The starting design is a 91-residue minibinder that lies against its target with its second and third helices. The target is a transposase helix-turn-helix domain-containing protein from the beetle Acanthoscelides obtectus, and the sequence shown may be a single domain of it.

Target: MINICRKSFGEFYHLYRDARKYPEKFYEYLRMSKESFDLLLSHLDPYLCGIGTNFRERISAEQRLVITLRFLATGESYRSLALHFRLGVATVSNIVNHTCMVIWDTMKSDYLPKPTQATLG

Starting design: GKKKKGKDEDEEEEEELEQEFYMMMGRAIVKFLQMGGGEEEMEVFMKKEYEVEEAFEKHKDNREKALEIAEEELEKALEEIAELIKKKKKQ

Predicted complex (target, then binder):
């Protein structure tokens, strides 16, 4: 019986994990240092991971961020990314758009204090 | 469906421009990180992003022009951050 679990670690997953071992490959792959990526991921993780009751598809916050960074770093089409990630084109588009919006909302919330003049009258 | 005629094109265009704006905001944060921006510079950059959002919301009458202005302001902000990072020369 063929071990189906190997498909869960397909070519993309191997490329990313291999890239994490070597700073130069990581930067080449995502156009971002590993430290910057981990910082960004730490801000997004509470908002991207585990959303939804039937979320068993293994589209983790880490994977969503990688897809988004590949799109932004390479200009690769949604269709091409969909092929590489084995996802639908609409799914890739939604991931990129949603992740960018979460990045804006999360970083805004984490780094800007609430307006003090408006909050306490 | 075949209800798309006339005025519905204006609503679709406005939605596309808003999506483009929010993607632009997140994309600029990614570019900030890709140039090596750290936490100290992030606070400065995020204040600029907030100002850009406020300006975009005020110019709903001409969203295309507001989007162009936002792009220019974000690019200027990224250039300023790049200069700060060069001065550190920690790489």

Every structure and binding outcome here is a prediction from a computed model, not a measurement.

Helix 2 of the binder makes the longer run of contacts. Its Y22, M23, M25 and I29 rest along the target helix that carries N97, M101, I103, W104 and M107. Its R27, V30 and L33 cover a neighboring hydrophobic patch formed by target M32, L40, L69 and L72, and its Q34 hydrogen-bonds to the target backbone. From helix 3, binder M42, M46, E49, Y50 and E53 meet the target between W104 and L112. Each design below is built on the current lead, the best design so far, and compared with it.

## Design 1: G26->I

Binder G26, in helix 2, makes only glancing contact with target C100, I103 and W104. The predicted verdict on G26->I is a severely impaired binder.

The model no longer finds a convincing way to place the binder on the target. Glycine has no side chain, so it lets two helices approach closely, and a branched isoleucine probably props them apart. A position with little contact may have no room to spare. G26 stays.

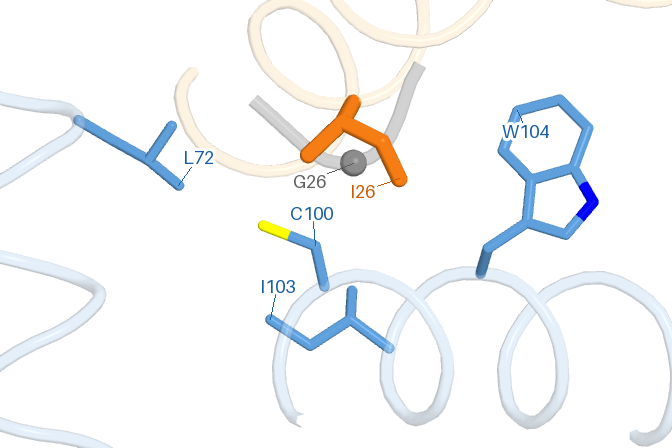
G26->I beside target L72, C100, I103 and W104, with the old side chain in gray, the new one in orange and target residues in blue. Each close-up shows one of several predicted models, with close polar atoms joined by dashes; some don't hold up in repeat predictions, and the text doesn't count them.

## Design 2: I29->M

Binder I29, about a turn further along helix 2, packs against target I103, W104 and M107. The I29->M variant is predicted to leave the binder less able to bind the target.

Methionine reaches the same residues, so the contacts alone do not explain the loss. The compact, stiffer isoleucine may fill this hydrophobic site more snugly than a flexible chain can. The lead keeps I29.

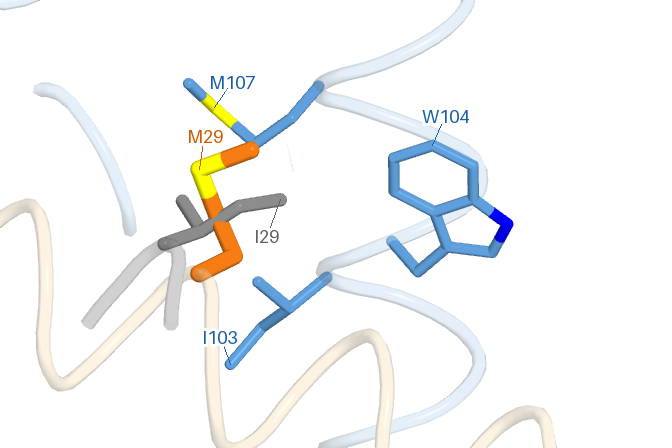
I29->M with target I103, W104 and M107.

## Design 3: E49->K

Binder E49, in helix 3, leans on target W104. The predicted call on E49->K is that it sharply reduces binding.

No reliable bound arrangement emerges, so there are no new contacts to inspect. The change reverses a charge near target K108, and repulsion between the lysines is a plausible cause. E49 is retained.

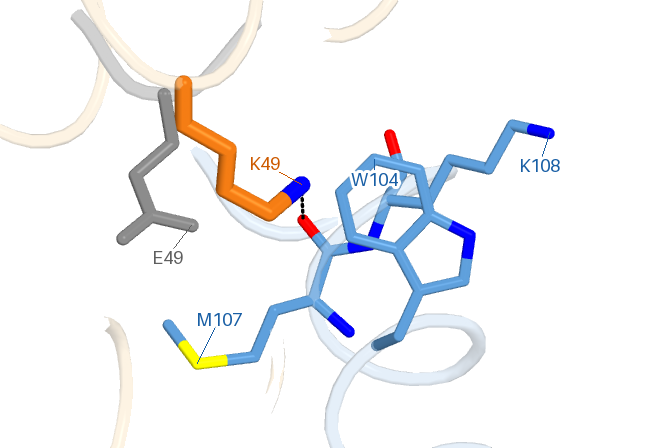
E49->K with target W104, M107 and K108.

## Design 4: E43->R

Binder E43 also lies in helix 3 but has no lasting contact with the target. With E43->R in place, the binder is expected to roughly match the current lead.

The arginine likewise stays clear of the target. Elsewhere, binder M23 picks up target M101 and binder R27 picks up target C100, without evident benefit. Charge reversal seems harmless this far from the interface, and the change is not carried forward.

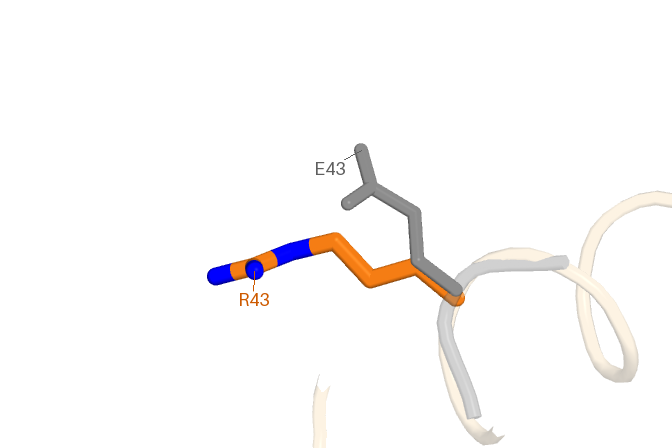
E43->R, with the old binder overlaid on the new pose and no target residue near enough to draw.

## Design 5: E39->Y

Binder E39, a turn earlier in helix 3, does not consistently touch the target either. The modeled effect of E39->Y on binding, judged against the current lead, is essentially neutral.

Tyrosine finds no steady partner. An aromatic ring offers plenty of surface for packing, but presumably has nothing here to pack against. The starting design remains the lead.

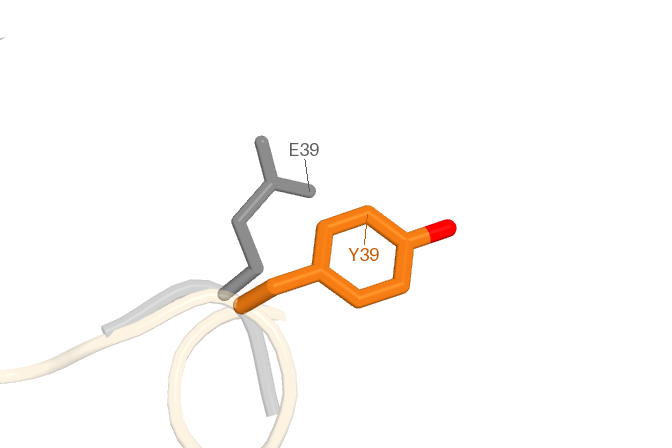
E39->Y, with the old binder superimposed on the new pose and no target residue close enough to show.

## Design 6: M46->L

Binder M46, in helix 3, sits against target W104, M107, Y111 and L112. For M46->L, the predicted verdict is an improved binder.

Leucine keeps these partners, and binder E53 gains a hydrogen bond to target W104. Leucine favors helices and has less flexibility to lose on binding than methionine, which may help it settle onto this surface. The M46->L design becomes the current lead.

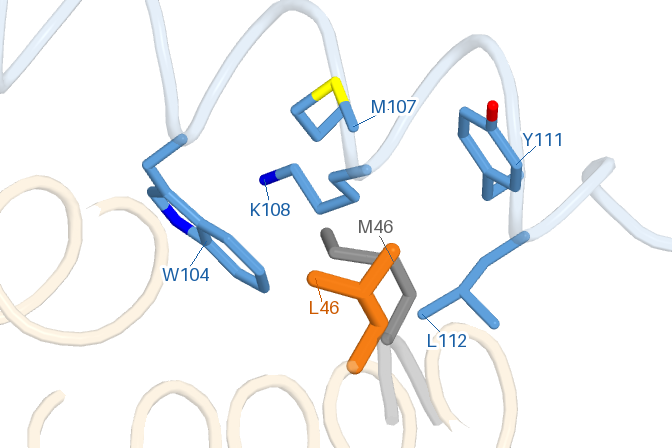
M46->L with target W104, M107, K108, Y111 and L112.

## Design 7: L46->W

The newly placed binder L46 contacts target W104, M107, Y111 and L112. The L46->W variant is predicted to leave the binder far less able to bind.

Tryptophan touches target M107, K108, Y111 and L112 but loses W104. The hydrogen bond from binder E53 to target W104 also disappears, as does the packing of binder L33 on target L40 and binder M42 on target M107. The large ring system probably crowds a site suited to a medium-sized side chain and disturbs its neighbors. L46 stays.

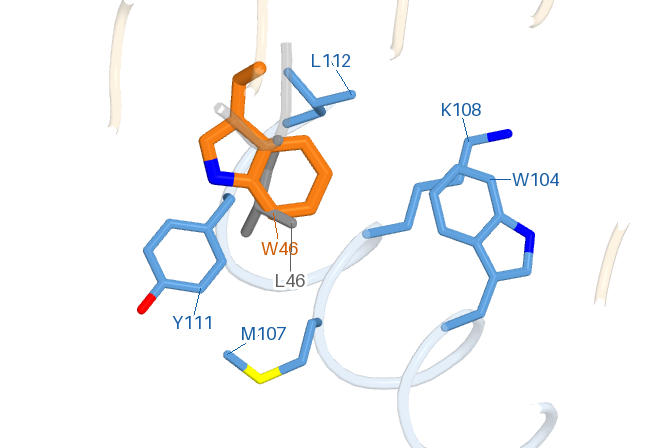
L46->W with target W104, M107, K108, Y111 and L112.

## Design 8: Y22->R

Binder Y22, in helix 2, rests on target M101 and W104. The predicted call on Y22->R is that it enhances binding.

Arginine preserves that packing and adds a salt bridge to target D105. Its hydrocarbon stem can lie on a hydrophobic surface while its charged tip reaches an acid, a combination that likely explains the gain.

The interface adjusts elsewhere too. Binder M23 gains target M101, binder R27 gains target C100, and binder Q34 hydrogen-bonds to the backbone of target L69. Binder L33 leaves target L40, and binder M42 leaves target M107 and Y111. The current lead now carries Y22->R/M46->L.

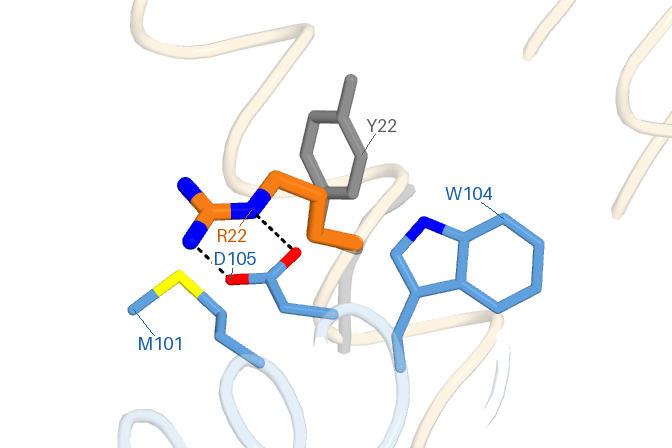
Y22->R with target M101, W104 and D105.

## Design 9: Q34->E

Binder Q34, toward the end of helix 2, hydrogen-bonds to the backbone of target L30 and L69 and packs against target R31 and A73. With Q34->E in place, the binder is expected to fall far short of the current lead.

Glutamate only grazes target Y27 and R31, and the binder shifts on the target. Binder M23 trades target M101 for F71 and V96, and the salt bridge from binder R22 to target D105 breaks. Glutamine's amide can donate hydrogen bonds to backbone carbonyls, whereas a charged glutamate can only accept them. Losing that donor probably releases an anchor for the whole helix. Q34 is kept.

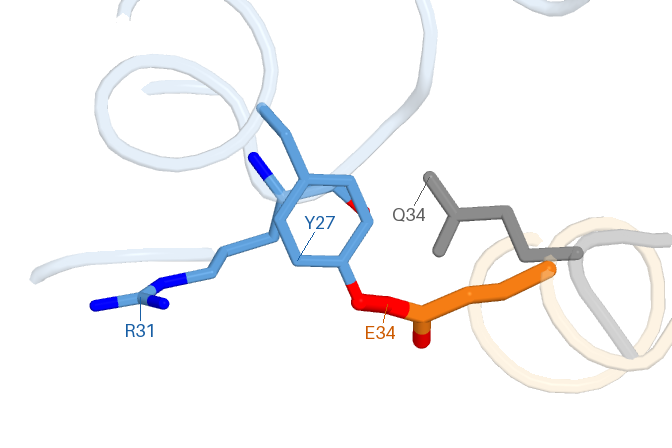
Q34->E beside target Y27 and R31, with the old binder overlaid on the new pose.

## Design 10: M23->I

Binder M23, in helix 2, lies against target N97 and M101. The predicted effect of M23->I on binding is about neutral.

Isoleucine makes the same contacts. Unlike binder position 29, this site seems indifferent to the choice between these two hydrophobic shapes. The lead retains M23.

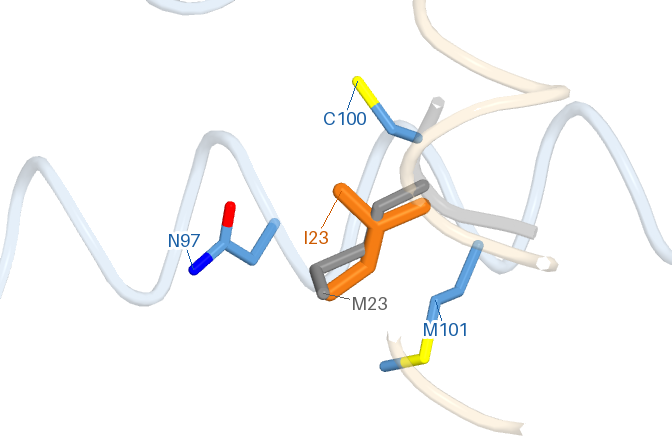
M23->I with target N97, C100 and M101.

## Design 11: G1->N

Binder G1 begins the loop at the N-terminus and has no persistent target contact. The modeled verdict on G1->N is an equivalent binder.

Asparagine does not engage the target either, as is reasonable for a chain end away from the interface. The change is set aside.

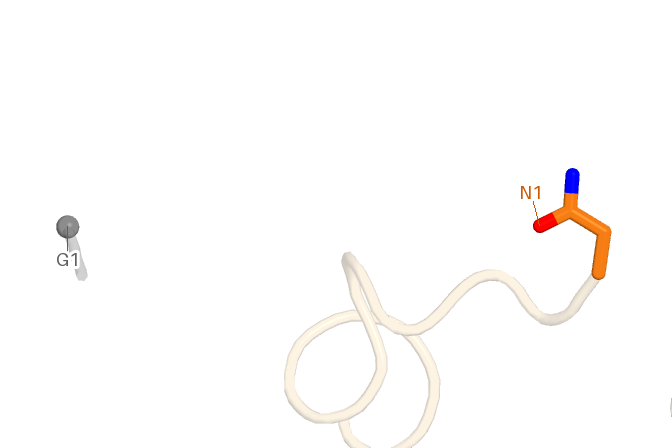
G1->N, with the old binder laid over the new pose and no target residue within drawing range.

## Design 12: R27->L

Binder R27, in helix 2, packs against target L72 and C100. The R27->L variant is predicted to leave the binder much less able to bind the target.

Leucine still touches both, but packing is lost between binder L33 and target M32, binder Q34 and target A73, and binder L46 and target L112. The local contacts do not account for so large a drop. Arginine's reach or charge may help seat the helix, so hydrophobic partners alone are a poor guide to the best residue. R27 stays.

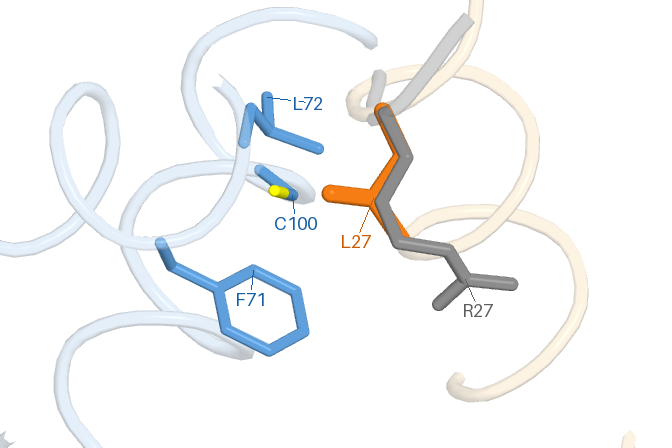
R27->L with target F71, L72 and C100.

## Design 13: E53->Q

Binder E53, in helix 3, packs on target W104 and forms a salt bridge with target K108. The predicted call on E53->Q is that it does little to binding.

Glutamine keeps the packing and gives up the salt bridge. That ion pair apparently adds little, perhaps because water competes for both charges. The same exchange of acid and amide can thus matter greatly at binder position 34 and hardly at all here. The lead keeps E53.

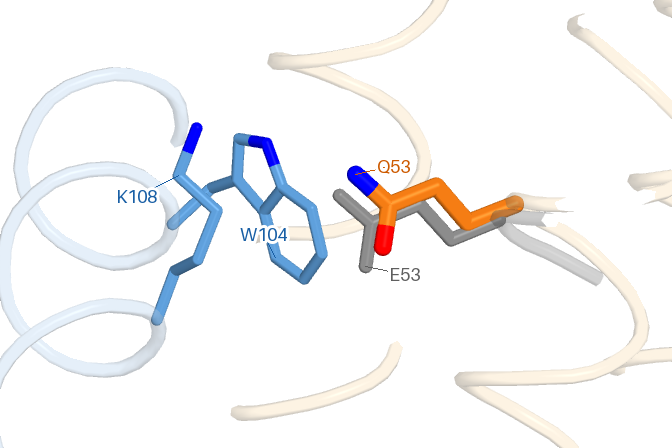
E53->Q with target W104 and K108.

## Design 14: L46->M

In the current lead, binder L46 has come to rest on the target loop residues L112 and P113. With L46->M restoring the original residue, the binder is expected to perform about as well as the lead.

Methionine merely brushes target K114. Leucine's earlier advantage therefore seems to depend on context: with binder R22 present, position 46 sits differently and appears to matter less. L46 remains in the lead.

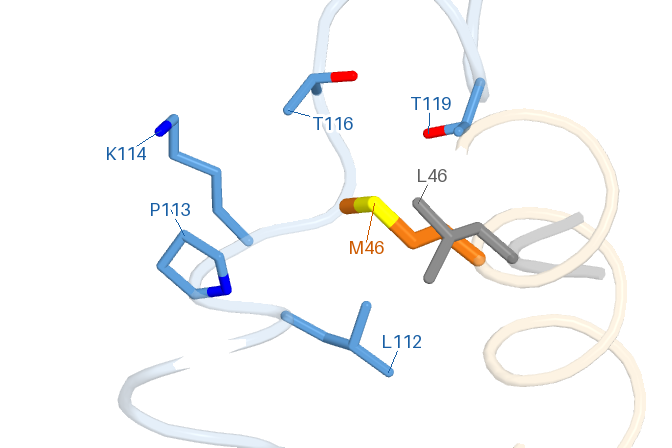
L46->M with target L112, P113, K114, T116 and T119.

## Design 15: R22->F

Binder R22 lies on target M101 and W104 and pairs with target D105. The modeled effect of R22->F on binding, judged against the current lead, is a reduction.

Phenylalanine maintains the packing but cannot form the salt bridge. Binder Q34 exchanges target L69 and A73 for Y27 and M32, binder L46 leaves target P113, and binder E39 gains a hydrogen bond to target Y111. Both aromatic residues tried at position 22 trail arginine, which supports the inference that pairing with target D105 is its advantage. R22 is retained.

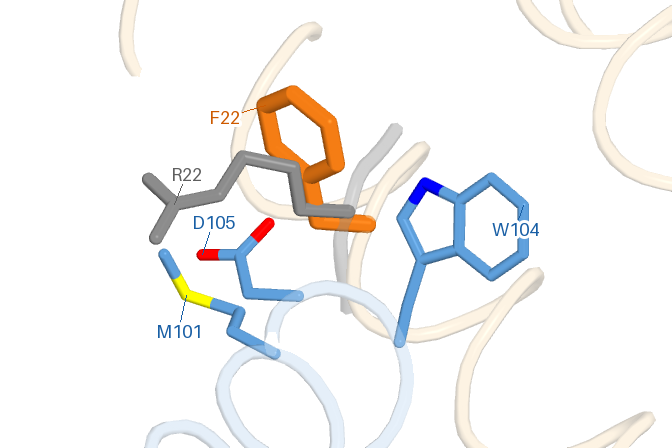
R22->F with target M101, W104 and D105.

## Design 16: K31->W

Binder K31, in helix 2, makes only slight contact with target L72. The predicted verdict on K31->W is an impaired binder.

Tryptophan gets no better hold on target L72, and binder L46 loses target P113. The contacts offer no clear cause, though the ring may be left exposed with little packing in return. K31 stays.

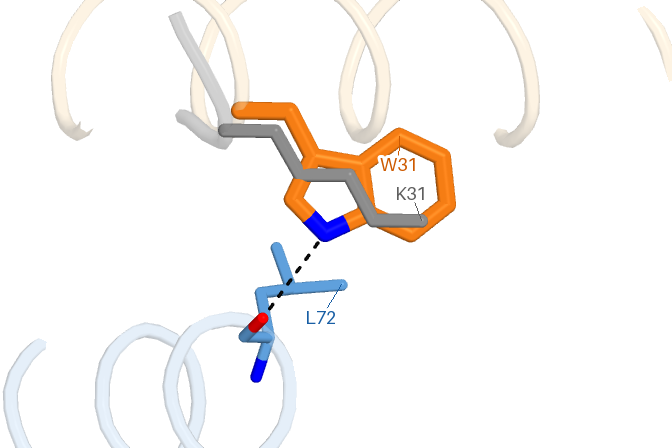
K31->W with target L72.

## What the target favors

The best design overall is design 8, which carries Y22->R/M46->L. Its interface is modeled with confidence, and it is predicted to bind far better than the starting design.

Final design: GKKKKGKDEDEEEEEELEQEFRMMMGRAIVKFLQMGGGEEEMEVFLKKEYEVEEAFEKHKDNREKALEIAEEELEKALEEIAELIKKKKKQ

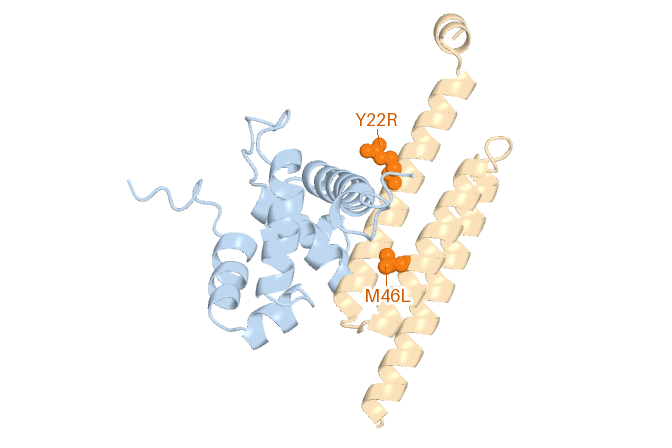
The final complex, with the target in pale blue, the binder in pale orange and the side chains that differ from the start as orange spheres.

The predictions favor a binder whose helix 2 fits closely around target W104 and across the patch at target L69 and L72. Binder M25, I29, V30 and L33 supply hydrophobic packing, although only position 29 is varied here, and it prefers isoleucine to methionine. Glycine at binder position 26 appears to permit the close approach. Polar residues flank this surface: arginine at binder position 22 to reach target D105, and glutamine at 34 to hydrogen-bond with the target backbone. Binder position 27 also favors its arginine, for less certain reasons.

On binder helix 3, the models favor a medium-sized hydrophobic residue at 46 and glutamate over lysine at 49. Position 53 accepts glutamate or glutamine, just as 23 in helix 2 accepts methionine or isoleucine, while the changes at 1, 39 and 43 offer no predicted gain. The binder changes to avoid are added bulk at 26, tryptophan at 31 or 46, an aromatic ring in place of arginine at 22, leucine at 27, a negative charge at 34 and a positive charge at 49.